Mutations in a minibinder against a JAB domain-containing protein

The target is a JAB domain-containing protein from Alphaproteobacteria.

Target sequence: MQIALSSTVRKKICSELALSGRRETGGLLLAEQLDDQGRFRVVDVTVDPSGGESAYFERRPELHAQALEAFFEKNGNEFGRFNYLGEWHSHPSFPVDPSITDIRTMQAMVEDVGNIDFSVLMIVRLRMFVMLQVGTYLFMRGQHPQRVEMIDDPMPRSKRRFI

Starting binder sequence: MTPEEQKTFDEFREFFGGYNLQELEDGYNAYDQLWGALKFKGSSEAAIRRAEVIVMAIQSLIDEKRS

Modelled complex:
Amino acid sequence: MQIALSSTVRKKICSELALSGRRETGGLLLAEQLDDQGRFRVVDVTVDPSGGESAYFERRPELHAQALEAFFEKNGNEFGRFNYLGEWHSHPSFPVDPSITDIRTMQAMVEDVGNIDFSVLMIVRLRMFVMLQVGTYLFMRGQHPQRVEMIDDPMPRSKRRFI
Amino acid sequence: MTPEEQKTFDEFREFFGGYNLQELEDGYNAYDQLWGALKFKGSSEAAIRRAEVIVMAIQSLIDEKRS
């Protein structure tokens, strides 16, 4: 599996991390499948603004579900091409490696939810106010977590319409 | 079903009514995954039930195309 972040998503994550400071934030990874060879582009993220604690996506799943439904509609309900890929959250003060709790939660999701065969966890950290550090991990049923290769975003293709 | 659930069911049947079988199966998978994720996350009963009703609406259309 290879994953690209669009430039828009990189800017959005950086802005959210700058606003949240030392508070953890996170949400869903909303993606386009680029081919059948396991290449994906993250084209949007949801953000959990959870107040009062270091909370991420799992605190407000209803809010993120509504955002996912809007993403489906925005992309013409092409579910085979556009769907959620997994989750992201920040480690404001630690490396972008998953915690034991992160691993257990993601493994339980892919083992216990019958129609979720895989999920991705993307951990981010803003360094030096401008540098986005990314660690990305694939979880599949019955397998150890695997580090995912982050690639440069492929050259944007305009959606062509012959008028 | 409650009146609210019936409204959701009817709206999603109408929305997906023009979809072919492959598009319906892809939509079923996406909303079934959402339903499973909401149950796993311990979401509200209302949000879980909404996702279930959407899955039921799509399944009903799949059944019609396979009959």

All structures here are computer models, and all binding outcomes are predicted from them rather than measured.

Trial 1 puts leucine in place of the binder's Phe40. This variant is predicted to be far less able to bind the target than the starting design. Phe40, on the binder's second helix, rests against target residues Ala108, Met109 and Val113, and with leucine the model finds no reliable placement for the binder. The broad ring probably covers this nonpolar patch better than a smaller, branched side chain.

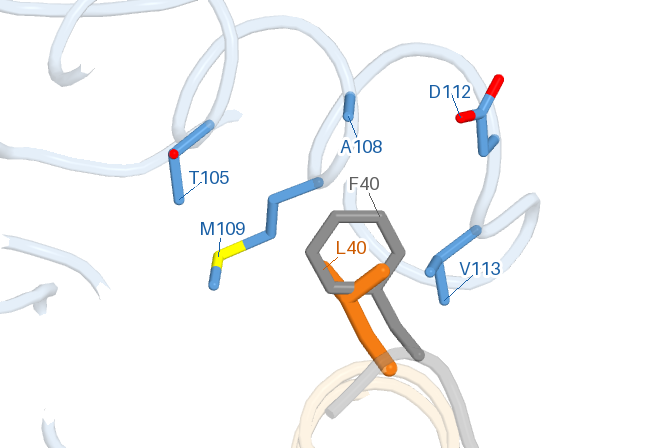
Leucine in place of Phe40 near target Ala108, Met109 and Val113, with the old side chain gray, the new one orange and target residues blue. Throughout, dashed lines are the polar contacts of just the one model drawn; the text goes by what most predictions agree on, which may be fewer bonds.

Trial 2 puts phenylalanine in place of Asp26, also on the second helix. The target is expected to find this binder an essentially unchanged partner. Aspartate lies against target Phe79, whereas the new ring meets target Phe129 and Val130 in a different binding arrangement. That alternative brings no advantage, and Asp26 stays.

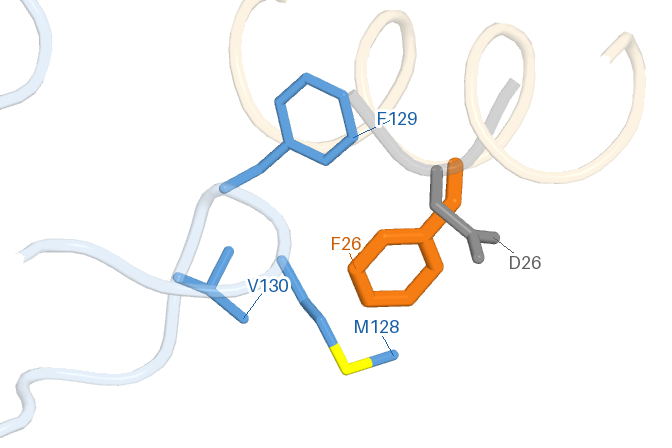
Phenylalanine in place of Asp26 near target Met128, Phe129 and Val130, with the old binder overlaid on the new pose.

Trial 3 has leucine in place of Arg50 and glutamate in place of Ile54 on the binder's third helix: predicted binding is far down against the starting design. Arg50 forms a salt bridge with target Glu69, which Ile54 only grazes, and the variant has no dependable docking position. Removing a positive charge and adding a negative one beside a glutamate plausibly turns attraction into repulsion, though neither mutation is tested alone.

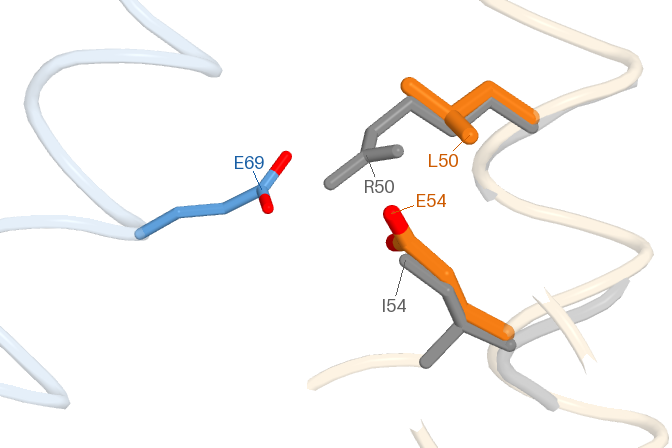
Leucine in place of Arg50 and glutamate in place of Ile54 near target Glu69, with the variant overlaid on the earlier pose.

For trial 4, consider valine in place of Leu38 on the second helix. Relative to the starting design, computed affinity is sharply lowered. Leu38 touches Pro61 and Ala65 on a target helix, and with valine the binder's position becomes uncertain. Valine is shorter and less favorable in a helix, and either property could matter.

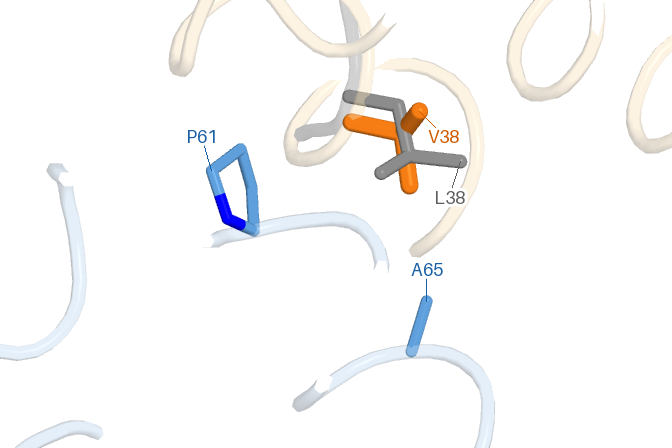
Valine in place of Leu38 near target Pro61 and Ala65, with the variant overlaid on the earlier pose.

Trial 5 applies lysine in place of Tyr19 and histidine in place of Asn29, and binding is expected to weaken. Tyr19, in the loop after the binder's first helix, leans on target Asn77 and hydrogen bonds to it, while Asn29 on the second helix has no regular partner. The variant cannot be placed with confidence. Loss of the ring is the likelier cause, but histidine may contribute.

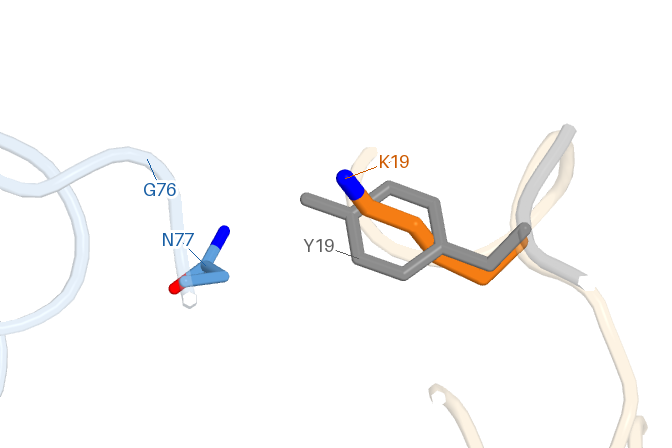
Lysine in place of Tyr19 near target Gly76 and Asn77.

Trial 6 puts phenylalanine in place of Tyr19. This is predicted to leave the binder better able to bind than the starting design. The hydrogen bond to target Asn77 goes with the hydroxyl, and the ring only brushes target Asn77 and Phe79, so the contacts do not explain the gain. Phe19 is carried forward in what is now the best design so far.

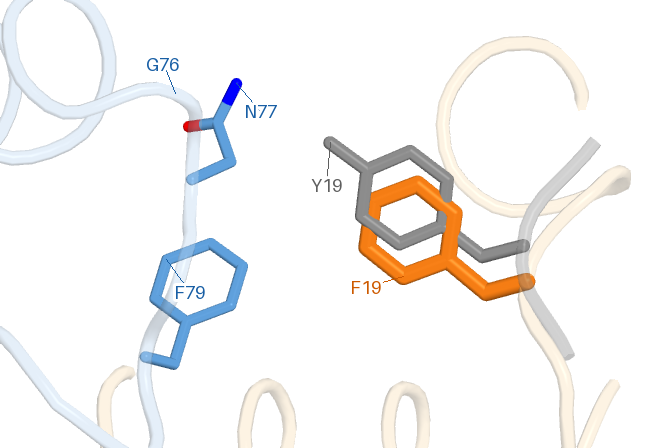
Phenylalanine in place of Tyr19 near target Gly76, Asn77 and Phe79.

Trial 7 introduces leucine in place of Ala37 on the second helix. The target is expected to find this a far tighter partner than the best design so far. Alanine scarcely reaches target Tyr84, Val113 and Ile116, whereas leucine settles against Leu28 and Tyr84 on the target's strands, probably filling a hydrophobic hollow. Elsewhere, binder Tyr31 gains a hydrogen bond to target Glu69, and binder Gln33 loses contact with target Ile116. Leu37 is kept.

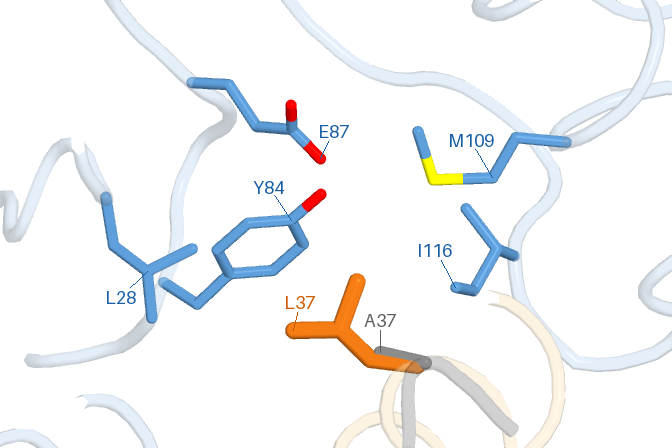
Leucine in place of Ala37 near target Leu28, Tyr84 and Ile116.

Trial 8 has methionine in place of Phe19 and glycine in place of Ala30: modeled binding is far down against the best design so far. Phe19 now contacts target Phe79, and Ala30 on the second helix sits against target Phe72 and Phe79. No convincing complex emerges for the variant. Both mutations could loosen the fit to these rings, and glycine may destabilize the helix, but their effects cannot be separated.

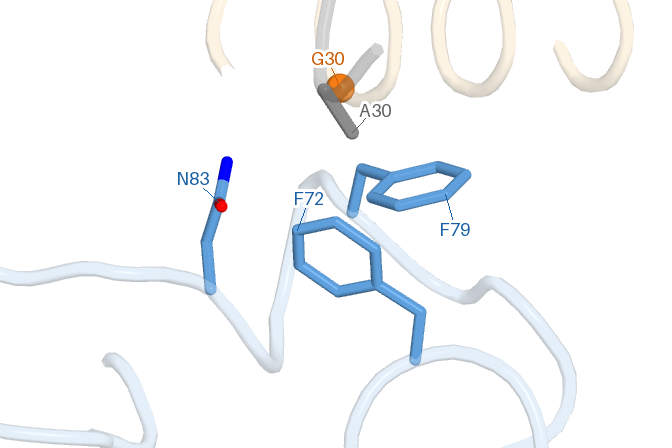
Glycine in place of Ala30 near target Phe72, Phe79 and Asn83.

For trial 9, consider aspartate in place of Leu37. Predicted affinity is greatly lowered relative to the best design so far. The contacts with target Leu28 and Tyr84 vanish, aspartate finds no lasting partner, and the binder docks differently. Burying a charge in this hydrophobic site is probably too costly.

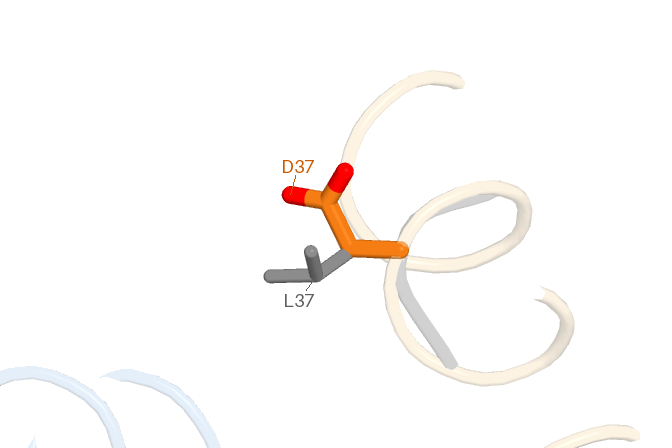
Aspartate in place of Leu37, with the old binder overlaid on the new pose.

Trial 10 applies valine in place of Phe19, and the hold on the target is predicted to weaken greatly. Valine loses the ring's contact with target Phe79 and makes no steady replacement. Binder Asp26 also leaves target Gly80, and hydrogen bonds from binder Tyr31 to target Glu69 and from the binder's Ser44 backbone to target Glu62 disappear, although binder Gln33 gains one to the backbone of target Asn115. A large ring in this loop may help seat the whole binder.

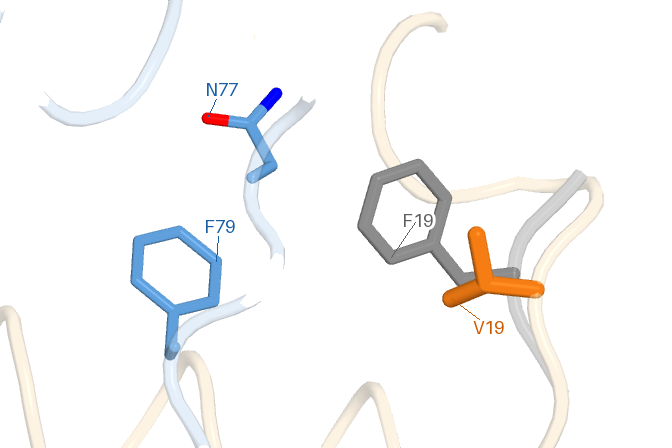
Valine in place of Phe19 near target Asn77 and Phe79.

Trial 11 puts valine in place of Phe15 on the first helix. The variant is predicted to be about as able to bind as the best design so far. Phe15 rests on target Asn77, which valine only skims. Binder Phe19 picks up contact with Asn77, perhaps compensating, while binder Tyr31 loses its hydrogen bond to target Glu69. The ring at position 15 seems dispensable, but valine is not adopted.

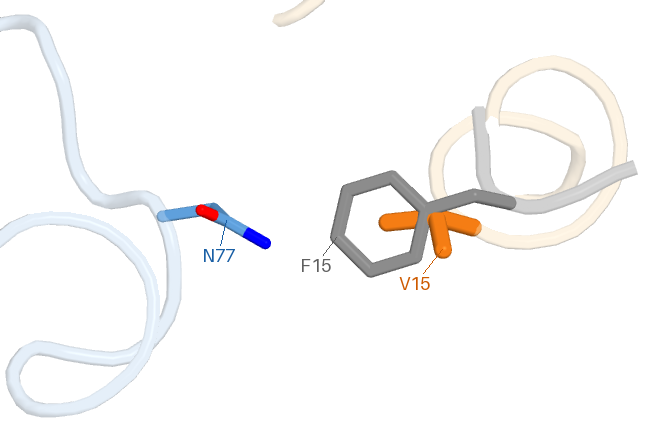
Valine in place of Phe15 near target Asn77.

Trial 12 introduces lysine in place of Phe15 and alanine in place of Ser43. The target is expected to find this binder a tighter partner. Lysine trades contact with target Asn77 for a salt bridge to target Glu73. In the loop after the second helix, alanine nestles against target Pro61, where serine only grazes Pro61 and Glu62. Binder Phe16 and Phe19 gain contact with Asn77, and the hydrogen bond from binder Tyr31 to target Glu69 is lost. Either mutation could supply the gain, and both join the best design so far.

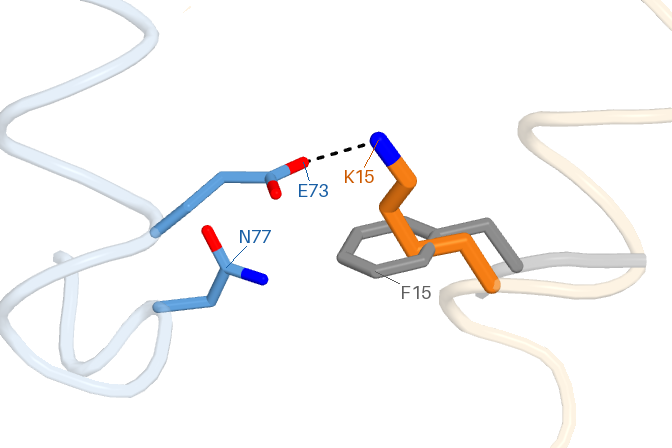
Lysine in place of Phe15 near target Glu73 and Asn77.

Trial 13 has glycine in place of Phe12 and phenylalanine in place of Tyr31: computed binding is about flat against the best design so far. Phe12 on the first helix hardly reaches target Glu69, and glycine makes no stable contact. At position 31 on the second helix, either ring lies against target Glu69, Phe72 and Phe79, which suggests that the hydroxyl matters little. Neither mutation is kept.

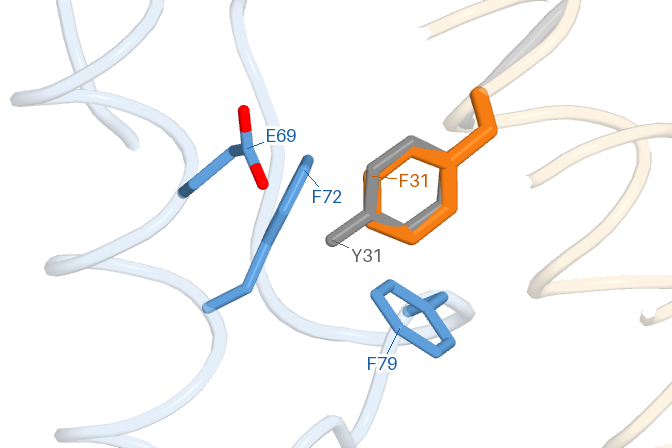
Phenylalanine in place of Tyr31 near target Glu69, Phe72 and Phe79.

For trial 14, consider methionine in place of Ala30. Modeled affinity is sharply lowered relative to the best design so far. Methionine retains target Phe72 and Phe79 and reaches Asn83 and Tyr84 as well, while binder Gln33 gains a hydrogen bond to the backbone of target Asn115. However, binder Phe19, Asp26 and Tyr31 lose touch with target Phe79, Gly80 and Phe72, respectively. The longer side chain seems to wedge its neighbors away from the target.

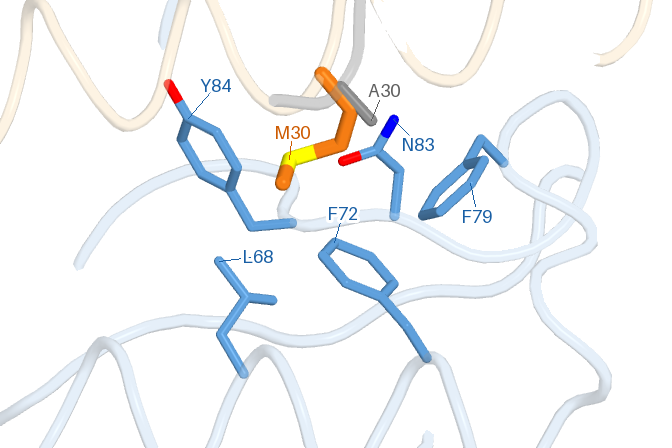
Methionine in place of Ala30 near target Phe72, Phe79, Asn83 and Tyr84.

Trial 15 applies serine in place of Gly17 and tyrosine in place of Lys41, and binding is expected to persist roughly unchanged. Loop position 17 has no consistent target contact either way. Lys41, on the second helix, touches target Pro61 and forms salt bridges with target Glu58 and Glu87. Tyrosine contacts all three, hydrogen bonds to Glu87 and reaches target Phe57 and Met109, while binder Ala43 adds contact with target Glu62. Broader packing may offset the lost charge pairs, and neither mutation is retained.

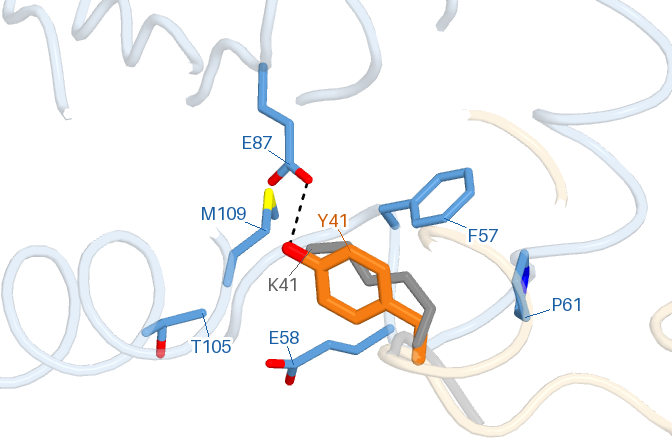
Tyrosine in place of Lys41 near target Phe57, Glu58, Pro61, Glu87 and Met109.

Trial 16 puts threonine in place of Phe19 and leucine in place of Phe40. The variant is predicted to be less able to bind than the best design so far. Threonine gives up target Asn77 and Phe79, and leucine keeps target Met109 and Val113 but loses Thr105 and Ala108. Binder Gln33 gains contact with target Asn115, including a hydrogen bond to its backbone. Both lost rings may contribute, though the contacts do not clearly explain why the drop is milder than in trials 1 and 10.

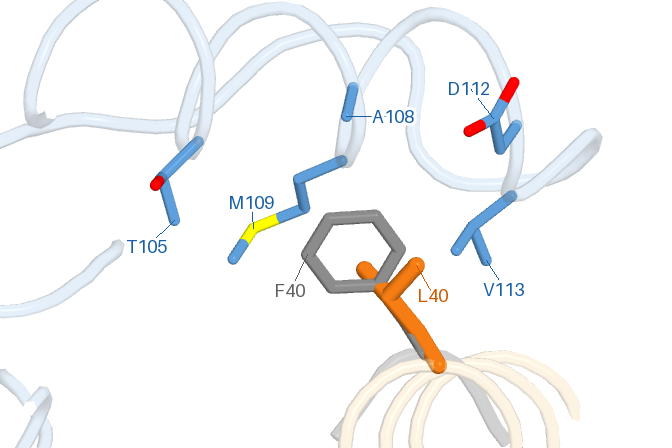
Leucine in place of Phe40 near target Thr105, Ala108, Met109 and Val113.

The best design overall comes from trial 12 and carries Lys15, Phe19, Leu37 and Ala43. It is predicted to bind far better than the starting design, and its interface is modeled with confidence.

Final binder sequence: MTPEEQKTFDEFREKFGGFNLQELEDGYNAYDQLWGLLKFKGASEAAIRRAEVIVMAIQSLIDEKRS

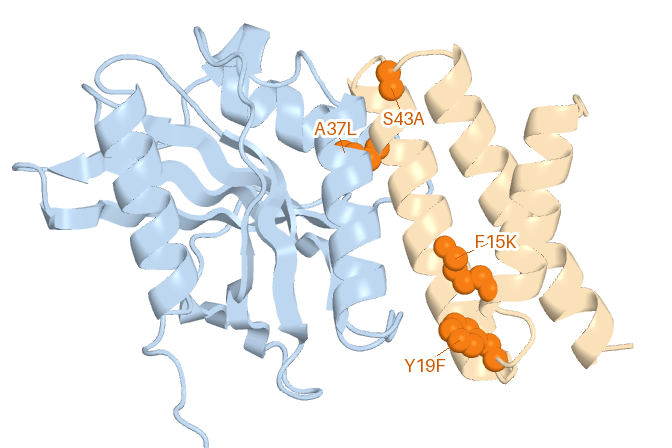
The whole final complex, with the target pale blue, the binder pale orange and the side chains that differ from the start as orange spheres.

The predictions favor a binder whose second helix presents nonpolar side chains of well-matched size. These are leucine at 37 against target Leu28 and Tyr84, leucine at 38 against target Pro61 and Ala65, and phenylalanine at 40 over the patch around target Met109. Around target Phe72 and Phe79, they favor a small alanine at 30 beside an aromatic ring at 31, with phenylalanine at loop position 19.

Positive side chains facing the target's glutamates also appear suitable: Arg50 at Glu69, Lys15 at Glu73, and Lys41 at Glu58 and Glu87, where tyrosine seems to serve about as well. The evidence for these, as for alanine at 43, comes only from paired mutations. The predictions argue against aspartate at 37, a bulky residue at 30, and smaller side chains at 19, 38 or 40, and less certainly against glycine at 30 or an added negative charge near target Glu69.